# Reading a nanobody interface, mutation by mutation

The target was an IrrE N-terminal-like domain-containing protein from Bacteria candidate phyla, possibly just one domain of it. The binder was a nanobody (VHH) of 124 residues. All structures and binding outcomes here are computer predictions, not measurements.

Target sequence: MPSTNSLLDKLSSQFPELHFVEGNRFHWQPTKKTIQYDLSDTSFDAHLLHEASHAVLKHTSYQRDIDLIKMERDAWEYAKVTLGPQFDVIIPAAIIHNDMDTYRDWLHERSTCPTCKATGLQIQKKLYQCISCRQTWRVNDARICALRRYKIT

Starting nanobody: QVQLQESGGGLVQAGGSLRLSCAASGRTSDIVLMGWFRQAPGKEREFVAAINLEIGFTYDADSVKGRFAISRDNAKNTVYLQMNSLKPEDTAVYYCAAVELILTDEENGFTIYWGQGTQVTVSS

Co-folded model of the target and the binder:
Amino acid sequence: MPSTNSLLDKLSSQFPELHFVEGNRFHWQPTKKTIQYDLSDTSFDAHLLHEASHAVLKHTSYQRDIDLIKMERDAWEYAKVTLGPQFDVIIPAAIIHNDMDTYRDWLHERSTCPTCKATGLQIQKKLYQCISCRQTWRVNDARICALRRYKIT
Amino acid sequence: QVQLQESGGGLVQAGGSLRLSCAASGRTSDIVLMGWFRQAPGKEREFVAAINLEIGFTYDADSVKGRFAISRDNAKNTVYLQMNSLKPEDTAVYYCAAVELILTDEENGFTIYWGQGTQVTVSS
């Protein structure tokens, strides 16, 4: 069966320091310099370039949830403007828009006060405080799964 | 120190529109969020809308979603509240808020600067 991985071969050639491994999702692992990819994804090329962009931009850990969103926005911009043209891939705007909406929803849920429904700001990793009533709450690490918030007095 | 100058309030008929403005001046480099609260007579101050100045994401209270829109002009350190389809229950003093992030090694904090408020009155 012919390979559907010609972009994967090109990226491996261009970035020999990176490791590419098959899995059930797209994921950049900075400590192992590894990109996990999902062969079943119908938007394979776009998501692969997105993860490659994290690698080129040297994205690692972050302190605030907003910093993660900036890293995701920057990775999509780099994929669209730089890697896409370089590797002859056109990334549909809808893919970028839909992905960034998941981060908007994620941040909105994490930052909404469970007591008064106003907006909070992050004061520690996993800890928010409401700008209106000063309630604090912890959040879990979930982006795709159910968010849990735990009020702290 | 941050100073907030509000404008755009007034009297309007139900179904009408107003646009509030809030200009921030002074030491604004650490302001990470700006927004609007409102307080009707005899009621608690309530959140209306906010915009995160670092990423441009907006937040709207359910009571105004679809009718009010917050936006910004980065060149002027100004945020706007476009209020459409106004109802008598929107009558309140509207306060601009600017939130300064205070970074420490252990835990971040924040300070809120408030404007003086601008009256919005929606007549039936």
């Amino acid at each position: 069966m012919p390979s559907t991985n010609s972009l994967l071969d090109k990226l491996s050639s261009q970035f020999p320091e990176l490791h590419f491994v098959e899995g059930n999702r797209f994921h950049w692992q900075p400590t192992k310099k590894t990109i996990q990819y999902d062969l079943s994804d119908t938007s394979f090329d776009a998501h692969l370039l997105h993860e490659a962009s994290h690698a080129v931009l040297k994205h690692t850990s972050y302190q605030r949830d907003i910093d993660l969103i900036k890293m995701e926005r920057d990775a999509w911009e780099y994929a669209k403007v730089t890697l896409g043209p370089q590797f002859d891939v056109i990334i549909p705007a809808a893919i970028i828009h839909n992905d960034m909406d998941t981060y908007r929803d994620w941040l909105h849920e994490r930052s909404t006060c469970p007591t008064c429904k106003a907006t909070g700001l992050q004061i520690q990793k996993k800890l928010y405080q409401c700008i209106s009533c000063r309630q604090t709450w912890r959040v879990n690490d979930a982006r795709i799964c159910a968010l849990r918030r735990y009020k702290i007095t | 120190q941050v100073q907030l100058q509000e404008s755009g309030g007034g009297l309007v008929q139900a179904g009408g529109s107003l646009r509030l403005s809030c200009a921030a001046s002074g030491r604004t480099s650490d302001i990470v969020l700006m927004g609007w609260f409102r307080q009707a007579p005899g009621k608690e101050r309530e959140f209306v809308a906010a915009i995160n100045l670092e990423i441009g994401f907006t937040y709207d209270a359910d009571s105004v979603k679809g009718r009010f829109a917050i936006s910004r002009d980065n060149a002027k350190n100004t945020v706007y509240l476009q209020m459409n389809s106004l109802k008598p229950e929107d009558t309140a003093v509207y306060y601009c808020a600017a939130v300064e992030l205070i970074l420490t090694d252990e835990e971040n904090g924040f300070t809120i600067y408030w404007g003086q408020g601008t009256q919005v009155t929606v007549s039936s």

Numbering runs sequentially along each chain and follows no antibody scheme. In the starting model, the nanobody's CDR2 lay against the target's helices, around target I66, I69, K70, R104, L107 and H108. CDR1 and CDR3 covered the target's strands and loops, around T119, L121, I123 and I131. The binder's framework residues F37 and F47 also met those loops.

## 1. F110I

Binder F110, in CDR3, rested against target L121, I123, Q129, I131 and R134. Carrying F110I, the nanobody was predicted to be a stronger binder than the starting design, and it became the best design so far.

Isoleucine kept those contacts except target I123 and made a backbone hydrogen bond to target R134. Binder L103 now reached target I123, while binder E107 let go of target Q124. The smaller hydrophobic side chain may have let the loop settle more comfortably against the strands.

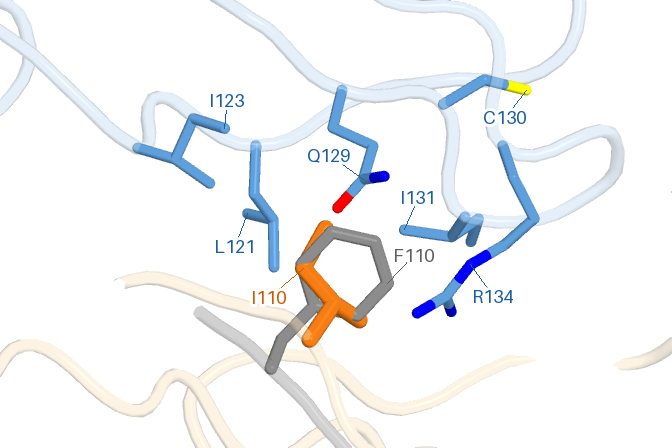
F110I beside target L121, I123, Q129, I131 and R134, with the old side chain gray, the new one orange and the target's residues blue. Throughout, dashed lines are the polar contacts of just the one model drawn; the text follows the consensus of the predictions, so the two can differ.

## 2. F57E

Binder F57, in CDR2, lay against target I69, R104 and L107. After F57E, the model showed a large loss in affinity, and the mutation was dropped.

No reliable pose emerged. Although target R104 might seem a good partner for glutamate, its neighbours here are hydrophobic, and covering them with a charged group was probably costly.

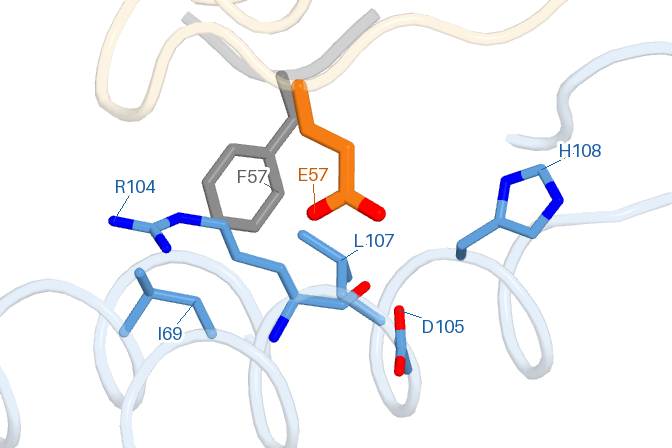
F57E with target I69, R104, L107 and H108.

## 3. V32A+V99F+E106D

Binder V32 in CDR1 touched target L121, and V99 in CDR3 touched target L121 and I131. Binder E106 had no lasting contact. Predicted affinity following these mutations was essentially unchanged, and none was kept.

Alanine still reached target L121. Phenylalanine retained only target I131, which binder I112 stopped touching, and aspartate stayed clear of the target. This hydrophobic patch seemed to tolerate some redistribution of bulk.

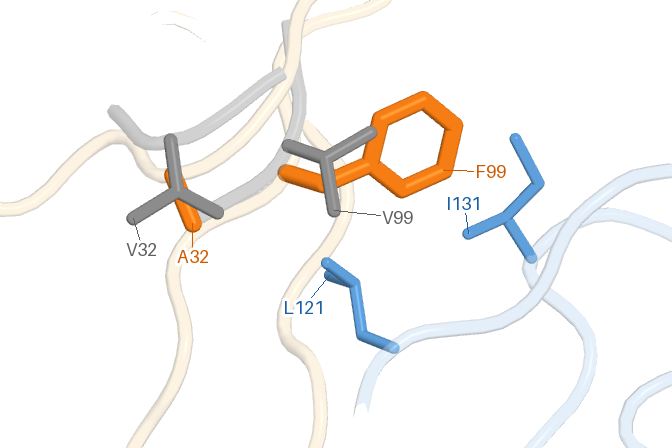
V99F and V32A with target L121 and I131.

## 4. L33I+L103H+N108W

Binder L33 in CDR1 only grazed target T119, L121 and I131. In CDR3, L103 and N108 both touched target I123, and N108 hydrogen-bonded to its backbone. Together, the mutations sent predicted binding downward, and they were set aside.

Isoleucine sat more firmly on the residues leucine had grazed, and tryptophan touched target R64 and I123, bonding backbone to backbone with the latter. Histidine lost hold of the target, and binder F47 and I55 lost target T119 and K70, respectively. Those losses may have outweighed the gains, but no one mutation could be blamed.

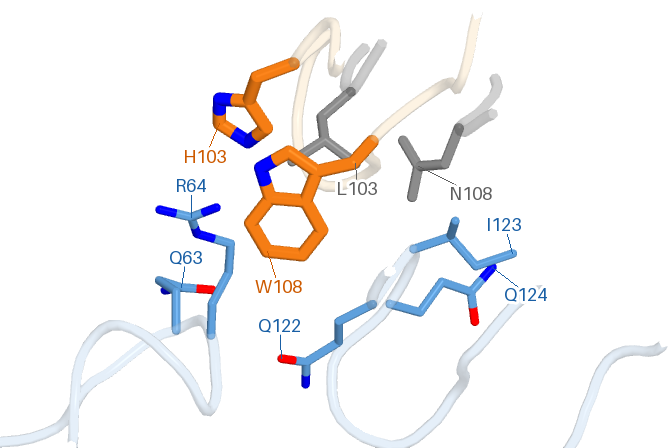
N108W and L103H near target R64, Q122, I123 and Q124.

## 5. E106D

Binder E106, in CDR3, made no persistent contact with the target. E106D made no real difference to predicted binding and was not adopted.

Aspartate found no partner either, although binder V99 slipped off target I131. Shortening a side chain outside the interface while keeping its charge would be expected to matter little.

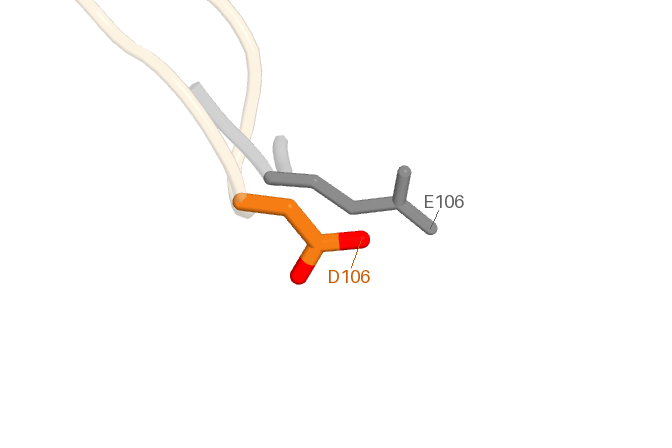
E106D, with no target residue close enough to be drawn.

## 6. L33S+Y59G+N108M

Binder L33 brushed target T119, L121 and I131, Y59 in CDR2 leaned on target H108 and T119, and N108 bonded to the backbone of target I123. This variant was predicted to engage the target far less strongly than the best design so far, and was discarded.

The model could not place it with confidence. Losing an aromatic ring, a hydrophobic side chain and a hydrogen-bonding amide at once offered several plausible causes.

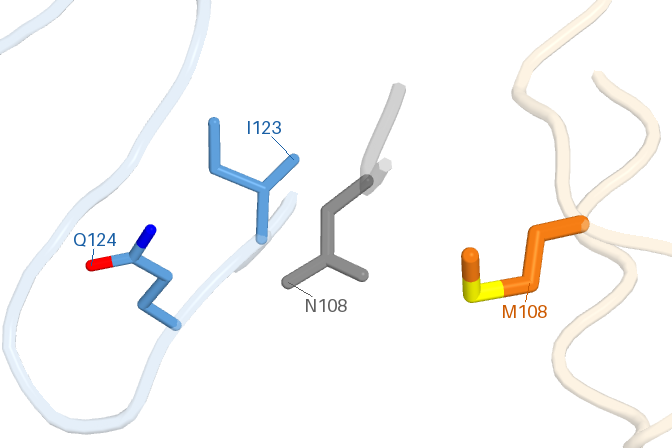
N108M, laid onto the earlier design's pose, with target I123 and Q124.

## 7. F57W+G109Q+I110L

Binder F57 covered target I69, R104 and L107, and G109 skimmed target Q129. Binder I110 touched target L121, Q129, I131 and R134. Carrying these mutations, the nanobody probably bound about as well as the best design so far, according to the model, and did not replace it.

Tryptophan kept phenylalanine's partners and added target M100 and Y103. Glutamine made no lasting contact, and leucine kept only target L121 and the backbone bond to target R134. Broader coverage of the helices may have offset thinner coverage of the strands.

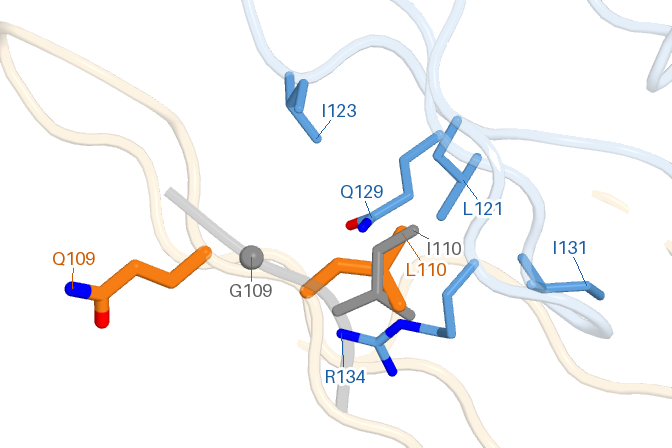
I110L and G109Q with target L121, I123, Q129, I131 and R134.

## 8. F57L+Y59T+I110K

Binder F57 and Y59 lay across target I69, R104, L107, H108 and T119, while I110 sat among target L121, Q129, I131 and R134. After these mutations, predicted affinity fell sharply, and none was retained.

There was no trustworthy pose to inspect. Removing both CDR2 rings could have hurt, as could placing lysine beside hydrophobic residues and the positively charged target R134.

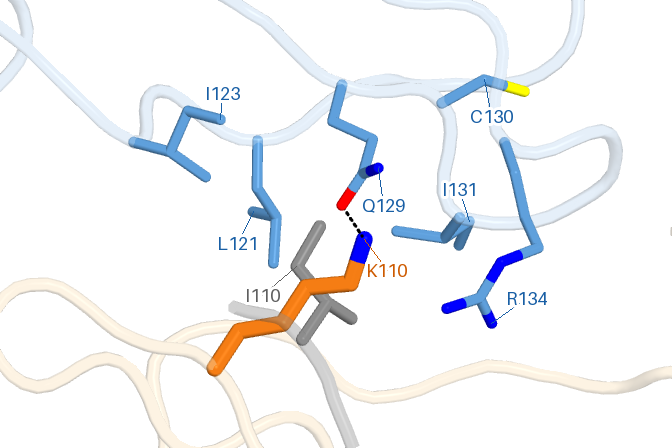
I110K with target L121, I123, Q129, I131 and R134.

## 9. E54K+Y59F+L103Y

Binder E54, in CDR2, formed salt bridges with target R64 and K70. Binder Y59 touched target H108 and T119, and L103 touched target I123. Computed affinity following these mutations was far lower, so they were dropped.

The complex had no dependable arrangement. Charge reversal was the natural suspect, since lysine would face the positive residues that had attracted glutamate, but E54K was not tested alone.

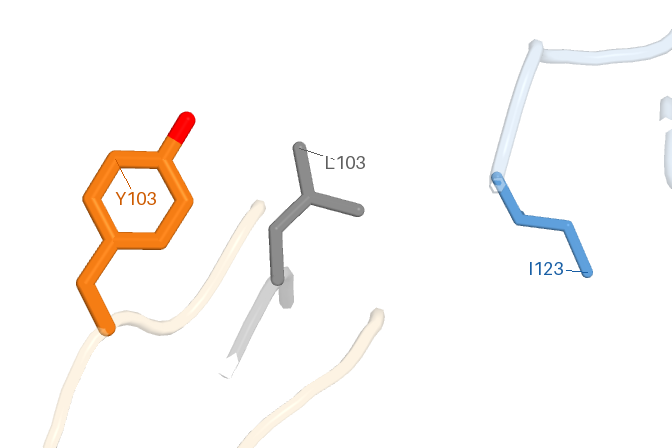
L103Y, laid onto the earlier design's pose, beside target I123.

## 10. L103Y

Binder L103 touched only target I123. With L103Y alone, predicted binding moved in neither direction, and leucine stayed.

Tyrosine spread across target R64, Q122, I123 and Q124 and hydrogen-bonded to the backbone of target K125. These added contacts did not explain the flat result, a reminder that touching more need not help. The result did suggest that round 9's loss came from E54K, Y59F or the combination.

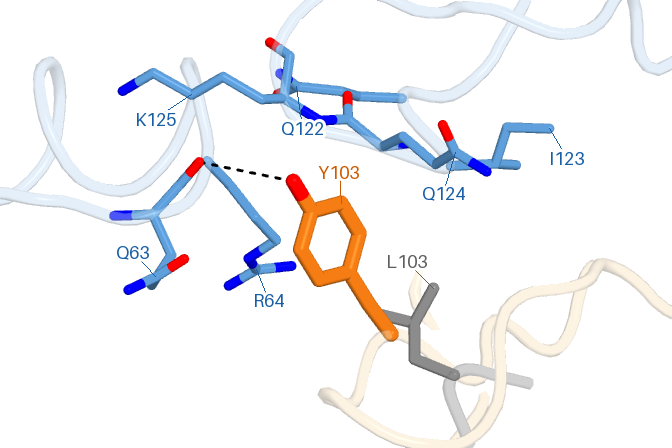
L103Y with target R64, Q122, I123, Q124 and K125.

## 11. A50N+Y59T+V99I

Binder A50, in CDR2, lay just within reach of target T119. Binder Y59 touched target H108 and T119, and V99 touched target L121 and I131. The mutations left predicted binding about the same and were not kept.

Asparagine hydrogen-bonded to target T119, threonine only brushed tyrosine's former partners, and isoleucine held only target I131. Binder L33 gained a firmer contact, while F37, F47 and I112 each gave one up. The new hydrogen bond may have compensated for the missing ring.

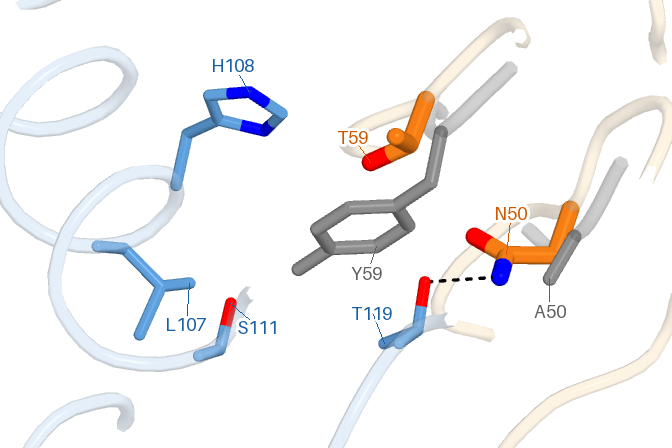
Y59T and A50N with target L107, H108, S111 and T119.

## 12. F57R+V99Y+L101I

Binder F57 sat against target I69, R104 and L107, and V99 against target L121 and I131. Binder L101, in CDR3, grazed target Q122 and I123. The variant was predicted to engage the target much less strongly than the best design so far, and was rejected.

No convincing pose was found. Arginine would bring a positive charge to a largely hydrophobic site beside target R104, although the other mutations may have contributed.

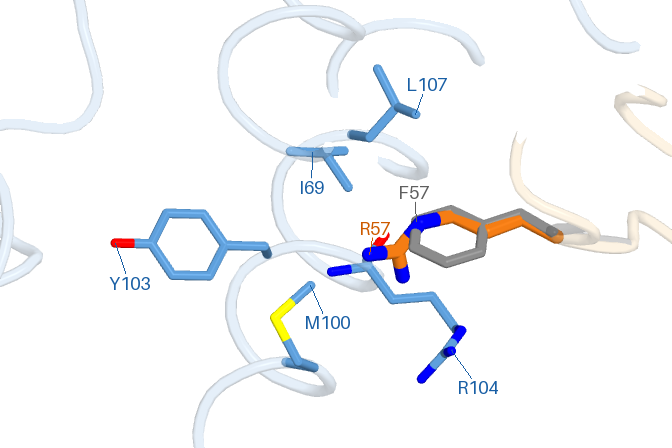
F57R, laid onto the earlier design's pose, with target I69, M100, Y103, R104 and L107.

## 13. L101N

Binder L101 made only glancing contact with target Q122 and I123. Carrying L101N, the nanobody was predicted to be a weaker binder, so leucine remained.

Asparagine touched target L121 and binder L103 reached target R64, but binder N108 lost its hydrogen bond to the backbone of target I123. Leucine may have helped shape CDR3, which would explain how a residue with so little direct contact could matter.

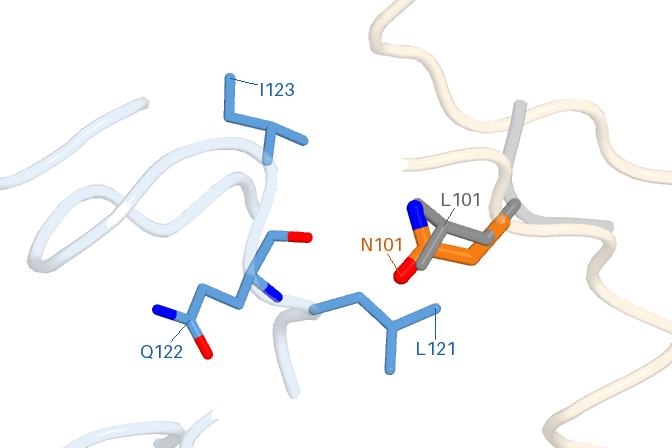
L101N with target L121, Q122 and I123.

## 14. I31V+V32A+L33M

In CDR1, binder I31 had no lasting contact, V32 touched target L121, and L33 skimmed target T119, L121 and I131. After these mutations, the model showed a gain in affinity, and this variant became the best design so far.

Valine stayed off the target and alanine kept target L121. Methionine settled against target T119, L121 and I131, and binder I55 gained a backbone hydrogen bond to target R73. A flexible hydrophobic chain plausibly fitted this patch well. However, isoleucine had reached the same residues in round 4 without an overall gain, and the credit belongs to the mutations as a group.

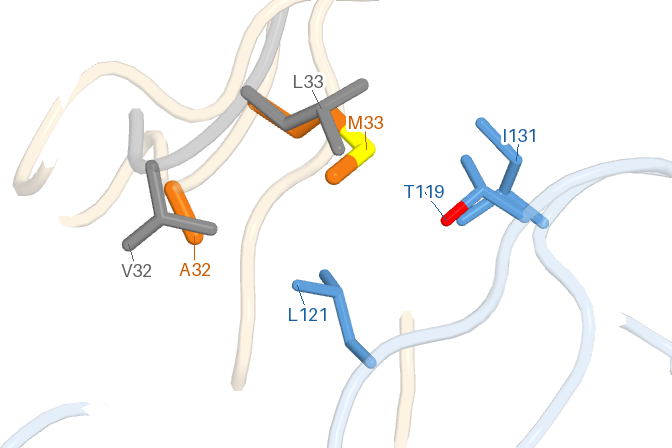
L33M and V32A with target T119, L121 and I131.

## 15. Y59I

Binder Y59 lay against target H108 and T119. Predicted affinity following Y59I was lower, and tyrosine was retained.

Isoleucine touched the same residues, but its neighbours shifted. Binder F57 traded target I69 for H108, binder I55 lost its bond to target R73, and binder F47 lost target I131. Tyrosine may have helped seat CDR2, though round 11 suggested it could be replaced alongside other changes.

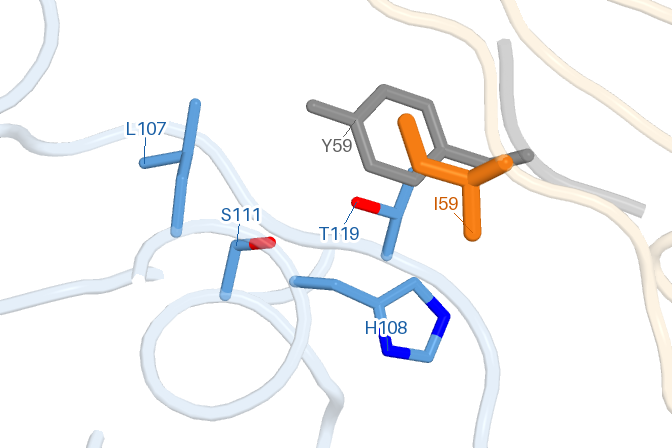
Y59I with target L107, H108, S111 and T119.

## 16. E107R

Binder E107, in CDR3, no longer had a regular partner on the target. E107R shifted predicted binding neither up nor down and was not carried forward.

Arginine also stayed out of contact. Even a charge reversal appeared harmless this far from the target.

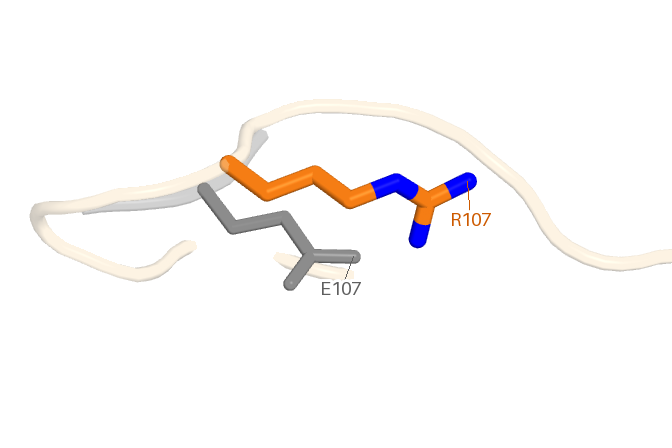
E107R, with no target residue near enough to be drawn.

## 17. A50E

Binder A50 lightly touched target T119 and I131. A50E made predicted binding far weaker, and alanine stayed.

Glutamate pressed against target T119 and hydrogen-bonded to it, while binder A32 lost target L121 and binder F47 lost target T119. Neutral asparagine had made a similar bond in round 11 without an overall loss. The likely problem was burying a longer, charged side chain with no countercharge.

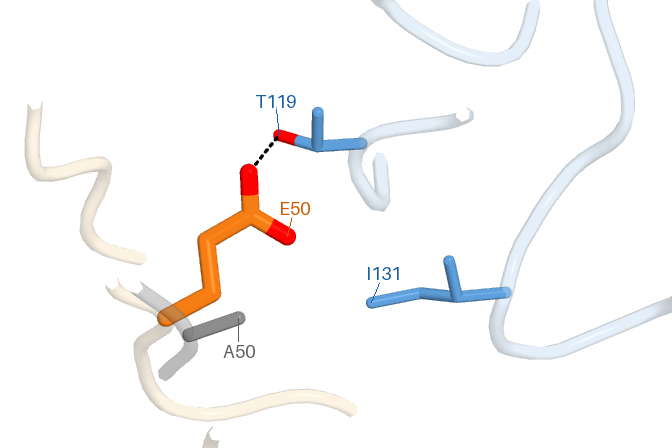
A50E with target T119 and I131.

## 18. G56D+F57M+E107R

Binder G56 in CDR2 and E107 had no lasting contacts, while F57 covered target I69, R104 and L107. The variant was predicted to engage the target about as strongly as the best design so far, which stayed in place.

Aspartate and arginine remained clear of the target. Methionine kept target R104 and L107 and exchanged I69 for H108, while binder I110 switched to a backbone hydrogen bond with target Q129. In this combination, a long nonpolar chain seemed able to stand in for the ring.

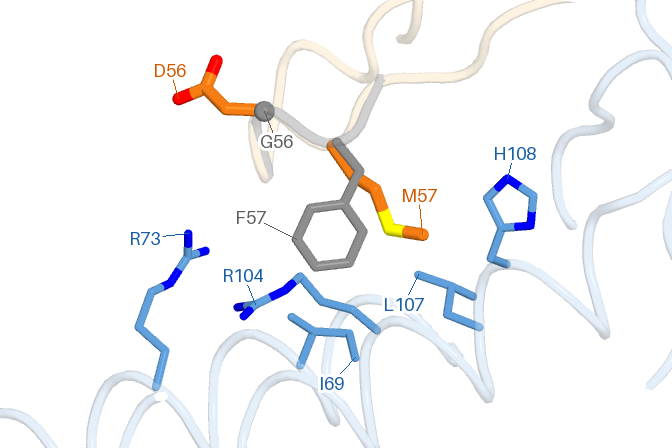
F57M and G56D with target I69, R73, R104, L107 and H108.

## What this target wants from a binder

The best design overall came from round 14 and carried I31V+V32A+L33M+F110I. It was predicted to bind far better than the starting nanobody, with a confidently modelled interface.

Final nanobody: QVQLQESGGGLVQAGGSLRLSCAASGRTSDVAMMGWFRQAPGKEREFVAAINLEIGFTYDADSVKGRFAISRDNAKNTVYLQMNSLKPEDTAVYYCAAVELILTDEENGITIYWGQGTQVTVSS

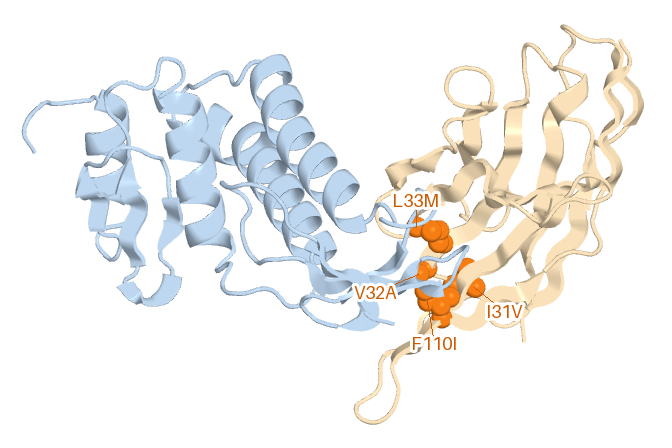
The whole final complex, with the target pale blue, the binder pale orange and the side chains that differ from the start as orange spheres.

On the target's strands and loops, the predictions favored well-fitted hydrophobic side chains. Binder A32, M33, V99 and I110 gathered around target L121, with M33, V99 and the framework's F37 and F47 covering target I131. Isoleucine was preferred to phenylalanine at binder position 110. Binder L103 and N108 held target I123, and leucine was preferred to asparagine at binder position 101.

On the helices, the predictions favored keeping binder E54 opposite target R64 and K70, and I55 against target I66. Binder position 57 suited a large nonpolar residue: phenylalanine, or tryptophan or methionine in the combinations tried. Tyrosine was the safest choice at binder position 59, beside target H108 and T119.

The predictions argued most clearly against glutamate at binder positions 50 and 57. Positive charges at binder positions 54, 57 and 110 also looked unfavorable, though they were tested only in combinations. Binder positions 106 and 107 tolerated the changes tried but offered no predicted gain.